The target is a DUF4251 domain-containing protein from Weeksellaceae.

Its sequence is: MKNTLLVLLIALFTVAGCRSDNADDIQRIDQVVSIYIDSLGLDMLNSNIPGSYISVAMNDVEGLTDNAPVPVNLKKDADTVSYIQYIAGARRIAVSTSPDNTSLYRSTIALNMRRQVNDSTQAVTNDTLVLNYTHTPQLFQLSSALYNGVPVFTKTEGQPNVIKISK

Our starting minibinder is: MNAEQYAELGELMAEYVKWVDIRKLEDSWEVYVKLKEPDGRKTRNVLDTLEDAFQYIWVFLRQVRREAQQ

Modelled complex:
């Protein structure tokens, strides 16, 4: 009876046709980074602490127009320490492309941070965060970062993306 | 996100998204975004909270819109 073999062959072709969407077709995104800022152990991102920043703004230095604000997600970790979660928003500028479809991208973010010095005076700090990404068809990943020109992150595979800044 | 940002997200999804797949994992949220043709990109991300997942999609689609307007 050839009917069973024919049905198996049809099912096999049907499965192959229905599975045009495979894992090689999907780019994994590993770009989220947690940014901590302290000064002598003081959590500078907790606005309830005297001497900390009362506001934090981020802007895309490579933005085309409109000051190019970037979302600022202030969160607390399990130890109640505050951090900025950066997901995306700044333009990613191509730095290089190699023949094996590996490309390097860079985002440059200006941080404007205010703290209350006394009853009548606020201090403003303007810092620069540079985020470097590696791009392949299978992966978009934060690979390194510089804060005010100082290296503060290098990717360790399997580890979360964490930047710690001491002021 | 505020109500205006969620409304914008809905408009962006209607214009650019073929489908979105959001799944709850043990400690996080897995997000797949498939764009309409001719762009056709398909991405996978993992975010800590559902609100983070929506913010990712919102920021990503705003970037797609900027690219499409060039």
């Amino acid at each position: 009876m050839k009917n069973t073999l024919l049905v198996l062959l049809i099912a096999l072709f049907t499965v192959a046709g229905c599975r045009s969407d495979n894992a090689d077709d999907i780019q994994r995104i590993d770009q989220v980074v947690s940014i901590y800022i302290d000064s002598l152990g003081l959590d500078m991102l907790n606005s309830n602490i005297p001497g900390s920043y009362i506001s934090v703004a981020m802007n895309d230095v490579e933005g085309l127009t409109d000051n190019a604000p970037v979302p600022v997600n202030l969160k607390k970790d399990a130890d109640t320490v505050s951090y900025i979660q950066y997901i995306a928003g700044a333009r990613r500028i191509a730095v290089s492309t190699s023949p094996d479809n590996t490309s390097l991208y860079r985002s440059t973010i200006a941080l404007n941070m205010r703290r209350q010095v006394n009853d009548s005076t606020q201090a403003v700090t303007n810092d620069t965060l540079v985020l470097n990404y590696t791009h392949t068809p299978q992966l978009f990943q934060l690979s390194s970062a510089l804060y005010n020109g100082v290296p503060v992150f290098t990717k360790t595979e399997g580890q979360p993306n964490v930047i710690k800044i001491s002021k | 996100m505020n109500a205006e940002q969620y409304a914008e997200l809905g408009e962006l999804m209607a214009e650019y998204v073929k489908w979105v797949d959001i799944r709850k994992l043990e400690d996080s949220w897995e997000v797949y975004v498939k764009l309409k043709e001719p762009d056709g990109r398909k991405t996978r991300n993992v975010l800590d909270t559902l609100e983070d997942a929506f913010q990712y999609i919102w920021v990503f689609l705003r970037q797609v819109r900027r690219e499409a307007q060039q």

Every structure and outcome here is computed, so each verdict comes from a prediction and none from an experiment.

The first design makes two mutations in the binder, Lys42Leu and Gln63His, and together they greatly improve predicted binding. On the binder's third strand, Lys42 forms salt bridges with the target's Asp21 and Asp25 and lies against its Ile26. Leucine gives up the salt bridges, keeps the Ile26 contact, which suits a hydrophobic side chain, and gains a backbone hydrogen bond to target Gln27. On the binder's second helix, Gln63 has no lasting partner, whereas histidine rests against target Arg92. We cannot divide the credit, and both mutations go forward into the running best.

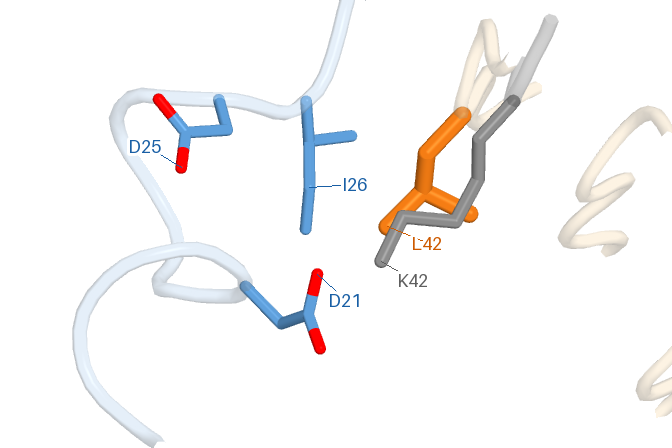
Lys42Leu, with the old side chain in gray, the new one in orange, and target Asp21, Asp25 and Ile26 in blue. In every panel, a dashed line is a polar contact in that particular model; a bond that most other predictions lack is treated as absent in the text.

If we make Tyr56Leu and Arg66Glu, binding is predicted to be badly compromised. Both sit on the second helix. Tyr56 spans the target's Ile29 and Ile87, while leucine reaches only Ile87. The other mutation looks attractive, replacing a positive charge beside target Arg91 with a salt bridge to it, and binder Lys34 also picks up a salt bridge to target Asp21. Losing the aromatic ring may be the cost, though the pair cannot prove that. We keep neither mutation.

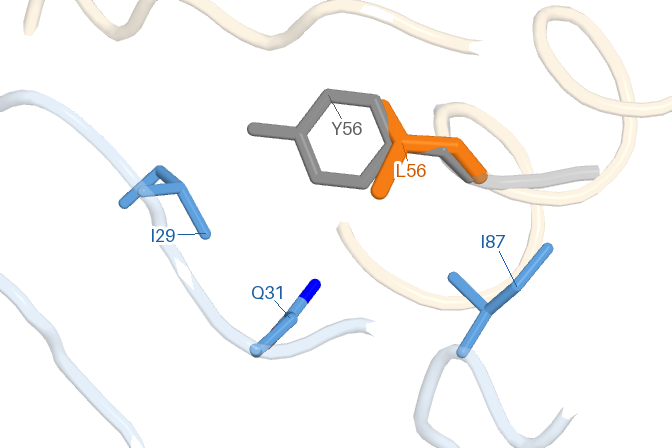
Tyr56Leu, shown with the target's Ile29, Gln31 and Ile87.

With Arg44Lys, predicted affinity stays about where it is. This third-strand residue hydrogen bonds through its backbone to the backbone of target Gln27 and Ile29, as neighboring strands do in a sheet. Lysine keeps those bonds and the positive charge, which probably explains the indifference. The running best retains arginine.

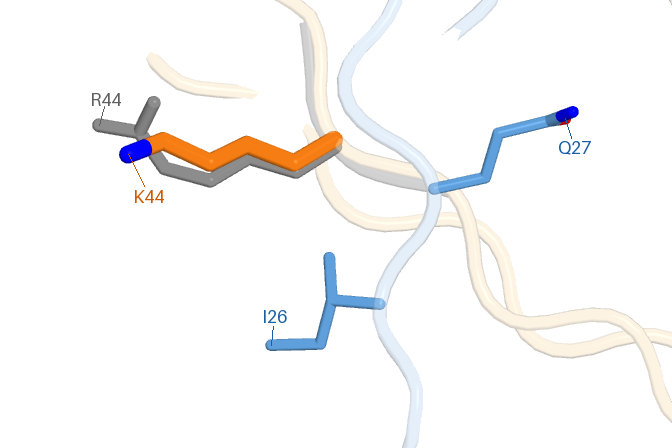
Arg44Lys beside target Ile26 and Gln27.

As a variant of the running best, the design with Leu42Met and Tyr56Phe is predicted to be a much weaker binder. Methionine keeps the contact with target Ile26 and the backbone bond to Gln27, and also reaches Asp21. Phenylalanine lacks the tyrosine hydroxyl but still covers target Ile29 and Ile87. The contacts do not explain the drop, and we set the pair aside.

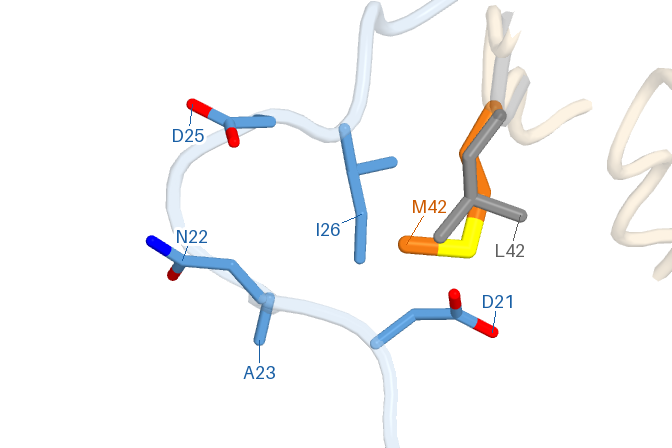
Leu42Met among target Asp21, Asn22, Ala23, Asp25 and Ile26.

Swapped into the running best, Leu42Gly severely impairs modelled binding. Leucine lies against target Ile26 while its backbone bonds to Gln27, but with glycine the binder cannot be placed reliably, so we have no new contacts to read. Glycine removes the side chain and makes a backbone more flexible, so it plausibly costs both packing and strand stability. Leucine stays.

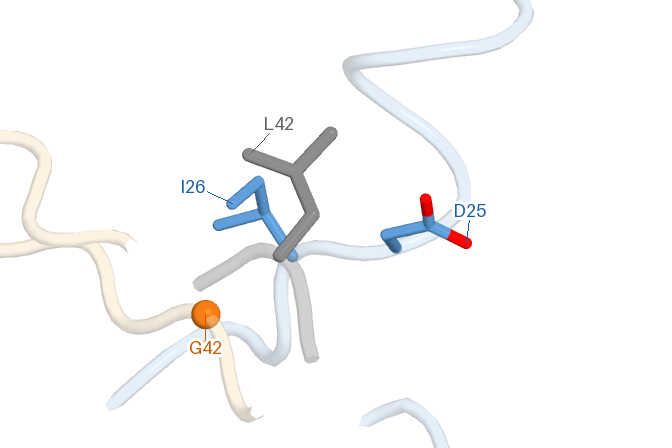
Leu42Gly next to target Asp25 and Ile26.

Thr49Tyr greatly weakens predicted binding. Here we are in the binder loop between the third strand and the second helix, where threonine only grazes target Lys75. Tyrosine does the same, so the contacts offer no explanation. Perhaps the loop accommodates a bulky ring poorly, but that is a guess. We keep threonine.

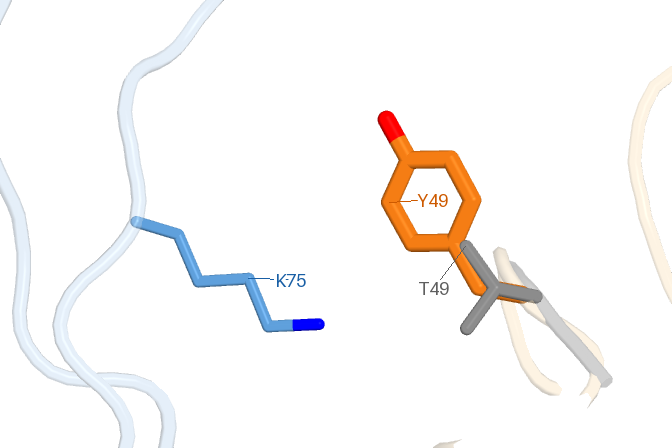
Thr49Tyr with the target's Lys75.

If Thr43Leu and Asn45Ile are made together, binding is expected to suffer badly. Both third-strand residues already lie against target Ile29, so hydrophobic replacements seem chemically reasonable. They do keep that contact, and leucine adds target Gln27. Over on the helix, however, binder Gln55, His63 and Arg66 lose their packing against target Ile87, Arg92 and Arg91, respectively. One reading is that extra bulk on the strand changes how the helix sits. Neither mutation goes forward.

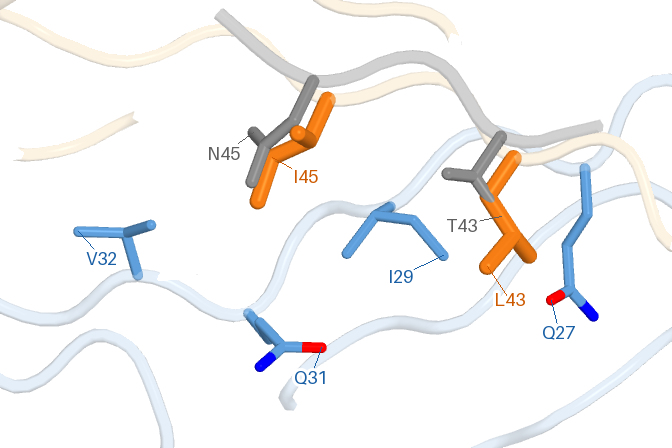
Thr43Leu and Asn45Ile, with target Gln27, Ile29, Gln31 and Val32.

With Thr43Gln alone, predicted affinity decreases. Glutamine stays against target Ile29 and adds a hydrogen bond to Gln27, yet binder Tyr56 loses its contact with target Ile87. Again, a gain on the strand comes with a loss on the helix, suggesting that position 43 suits a short side chain that branches near the backbone. Threonine remains.

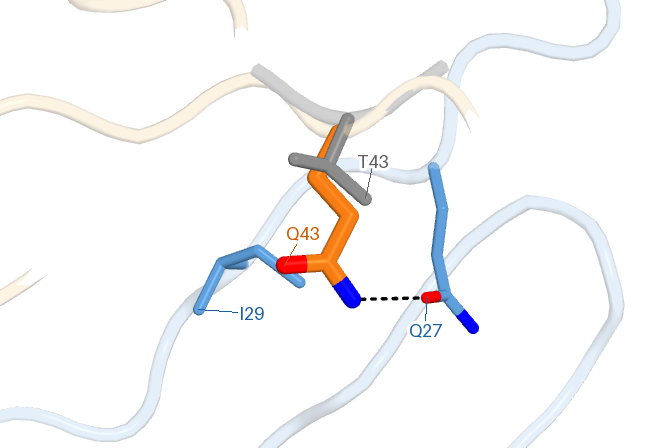
Thr43Gln alongside target Gln27 and Ile29.

The Asp48Asn variant of the running best is computed to be a far weaker binder. Asp48, in the binder's loop, only brushes target Gln85, and asparagine is nearly the same shape without the charge. Even so, the prediction no longer settles on a trustworthy arrangement of the complex. That faint contact cannot account for so large an effect, and we keep aspartate.

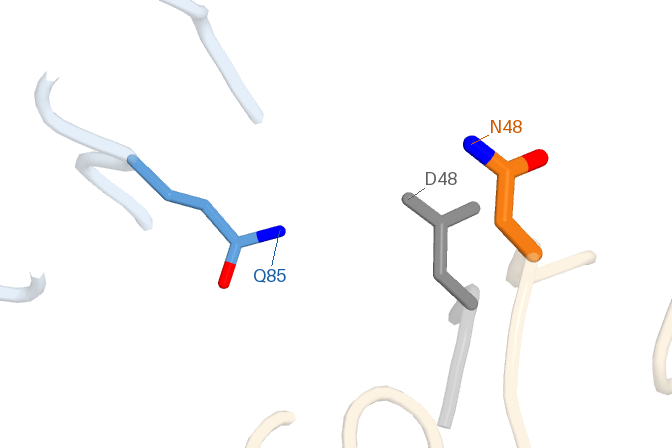
Asp48Asn near the target's Gln85.

Introduced into the running best, Phe60His boosts predicted binding. Position 60 is on the second helix, and neither phenylalanine nor histidine makes a consistent contact with the target. The smaller, more polar ring may influence how the helix sits within the binder, though no direct interaction explains the gain. His60 joins Leu42 and His63 in the new running best.

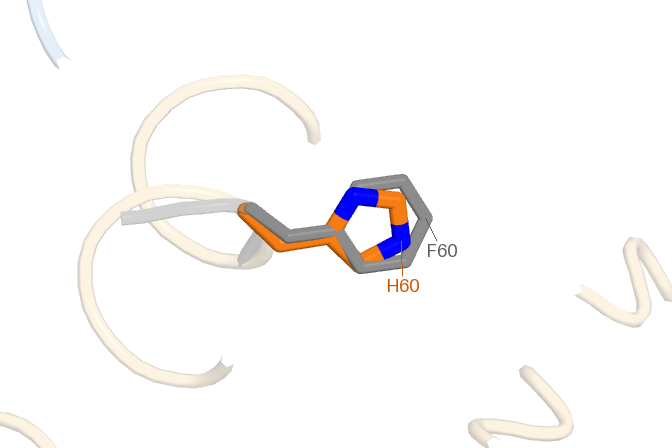
Phe60His, with no target residue close enough to be drawn.

Asn45Asp with Asp48Leu sharply weakens predicted binding. In the running best, Asn45 lies against target Ile29, and Asp48 lightly touches target Tyr83 and Gln85. The mutated binder has no dependable placement. A new charge beside hydrophobic Ile29 could be unfavorable, as could leucine in a polar loop position, and we cannot separate the two. Both are dropped.

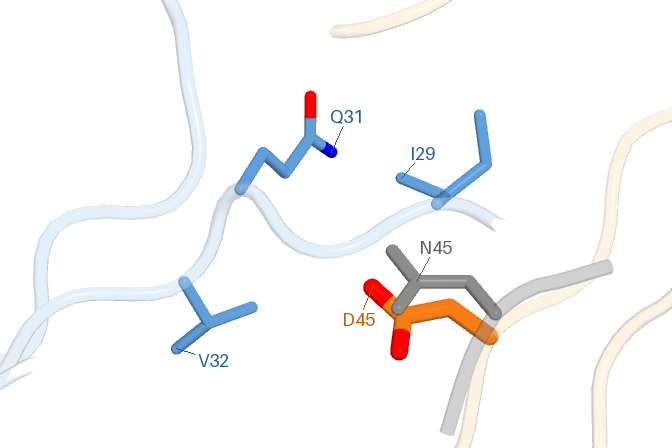
Asn45Asp, shown with target Ile29, Gln31 and Val32.

If those positions instead receive Asn45Ser and Asp48Gln, predicted binding is essentially untouched. The shorter serine only just reaches target Ile29, while glutamine extends from the loop to hydrogen bond with target Lys75 and Tyr83. A loss and a gain may be cancelling. We also learn that a negative charge at position 48 is dispensable, at least in this pairing. The running best is unchanged.

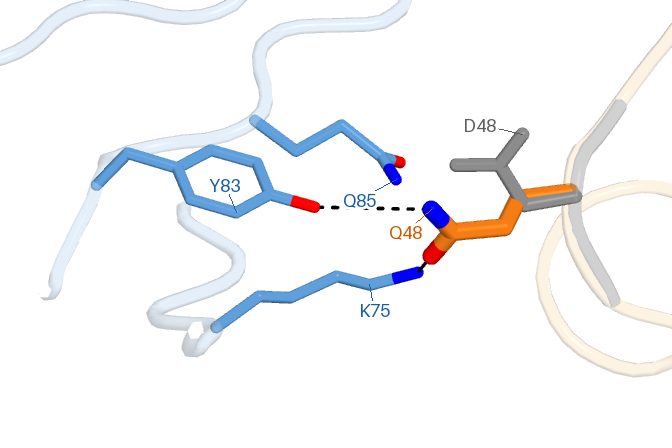
Asp48Gln with target Lys75, Tyr83 and Gln85, the old binder laid onto the new pose.

In the case of Tyr56Lys, expected affinity falls steeply. Tyrosine lays its ring across target Ile29 and Ile87, whereas with lysine the complex is too uncertain for us to assign contacts. This mutation comes alone, so it shows that position 56 itself matters. A flexible, charged side chain is presumably a poor match for that hydrophobic patch. Tyrosine stays.

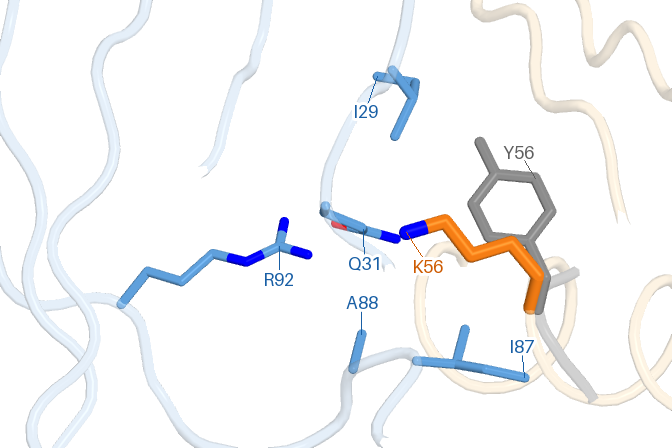
Tyr56Lys laid onto the earlier design's pose, with target Ile29, Gln31, Ile87, Ala88 and Arg92.

As a variant of the running best, Leu42Ile with Asp52Lys is predicted to bind far more weakly. Asp52, on the second helix, makes a salt bridge with target Lys75 and a hydrogen bond with Gln85, while Leu42 holds its place against target Ile26 and Gln27. No reliable complex emerges after the mutations. Putting a positive charge opposite Lys75 is the natural suspect, but isoleucine's different branching may contribute too. We take neither.

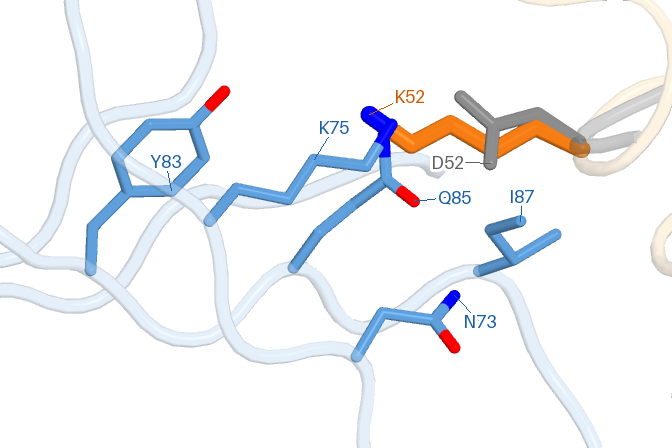
Asp52Lys laid onto the earlier design's pose, with target Asn73, Lys75, Tyr83, Gln85 and Ile87.

Swapped into the running best, Thr43Val and Tyr56Phe do not appreciably alter modelled binding. Valine has much the same shape as threonine and keeps the contact with target Ile29, and phenylalanine still spans Ile29 and Ile87. Neither hydroxyl seems essential here. That casts suspicion on methionine in the earlier Leu42Met and Tyr56Phe design, although the surrounding sequence differs. The running best stands.

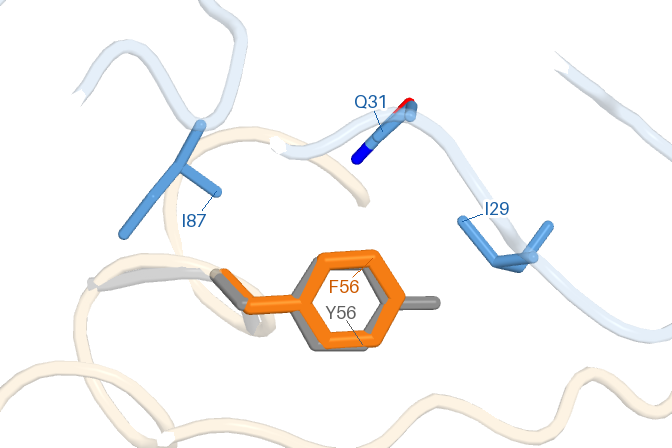
Tyr56Phe with target Ile29, Gln31 and Ile87, the old binder laid onto the new pose.

Tyr56His with His63Glu has essentially no effect on predicted binding. Histidine at 56 only skims target Ile29, Gln31 and Ile87. Where His63 rests against target Gly89 and Arg92, glutamate keeps just a glancing contact with Arg92. These looser contacts do not explain the even result. Possibly a flat ring is enough at 56, or a negative charge near the target's arginines offers some compensation. Neither mutation is adopted.

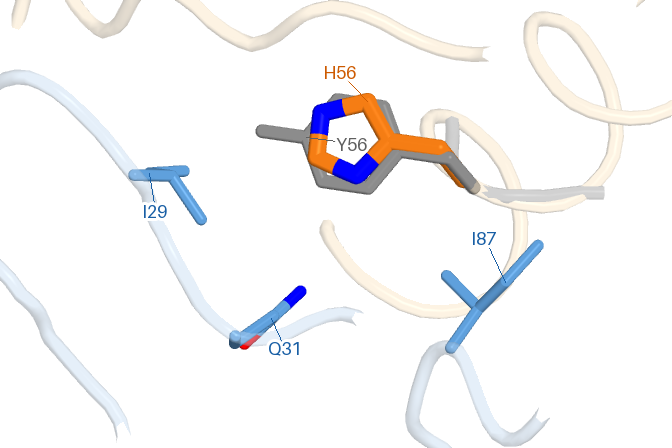
Tyr56His beside target Ile29, Gln31 and Ile87.

If Arg44Lys is made again, now with His60 present, binding is expected to be much the same. The backbone hydrogen bonds to target Gln27 and Ile29 persist, consistent with a position that works mainly through its backbone. We keep arginine.

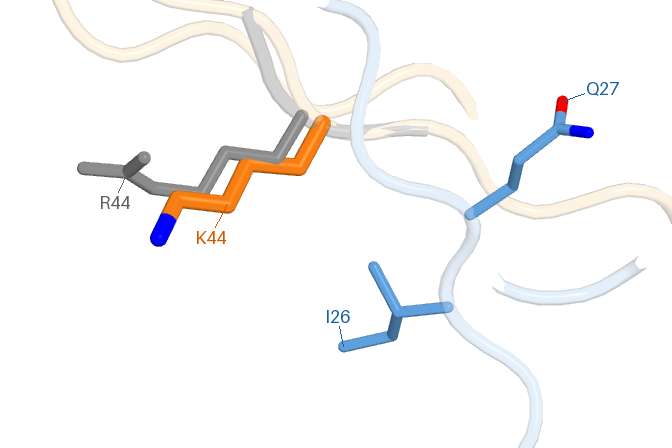
Arg44Lys in the binder carrying His60, with target Ile26 and Gln27.

The best design overall therefore carries Lys42Leu, Phe60His and Gln63His. It is predicted to bind far better than the starting design, and its interface is modelled with confidence.

Its sequence is: MNAEQYAELGELMAEYVKWVDIRKLEDSWEVYVKLKEPDGRLTRNVLDTLEDAFQYIWVHLRHVRREAQQ

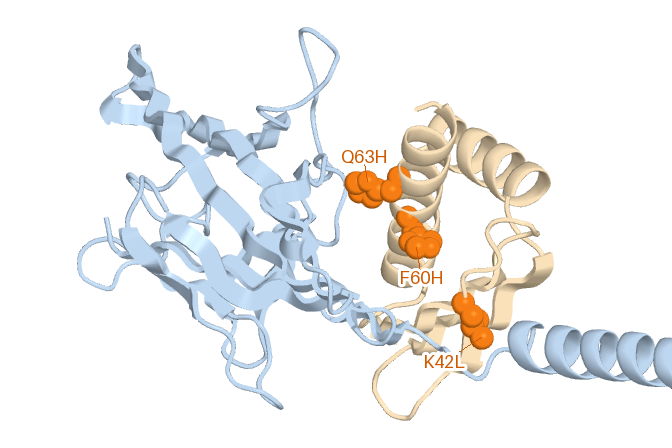
The whole final complex, with the target in pale blue, the binder in pale orange, and side chains that differ from the start as orange spheres.

So what does this target want from a binder? The predictions favor a strand that pairs with the target's Gln27 and Ile29 through the backbone of binder positions 42 and 44. Leucine is the best-supported choice at 42, where it joins binder Tyr32 against target Ile26, and either arginine or lysine serves at 44. Against target Ile29, they favor compact side chains: threonine or perhaps valine at 43, and asparagine or perhaps serine at 45.

On the binder's helix, they favor Asp52 opposite target Lys75 and Gln85, and an aromatic ring at 56 by target Ile29 and Ile87. Binder Gln55, Trp58 and Val59 extend the interface across target Pro71, Asn73 and Ile87 through Gly89, though we have no mutations to test them. Histidine is favored over phenylalanine at 60, apparently indirectly. His63 meets target Gly89 and Arg92, but its own contribution is never isolated.

The predictions argue against glycine at binder position 42, glutamine at 43, lysine at 56, and asparagine at 48 or tyrosine at 49 in the loop. Less certainly, because the mutations come in pairs, they also disfavor larger hydrophobic residues at 43 and 45 and a positive charge at 52. Overall, they favor keeping the strand and the helix seated together over adding a hydrogen bond or salt bridge at any one spot.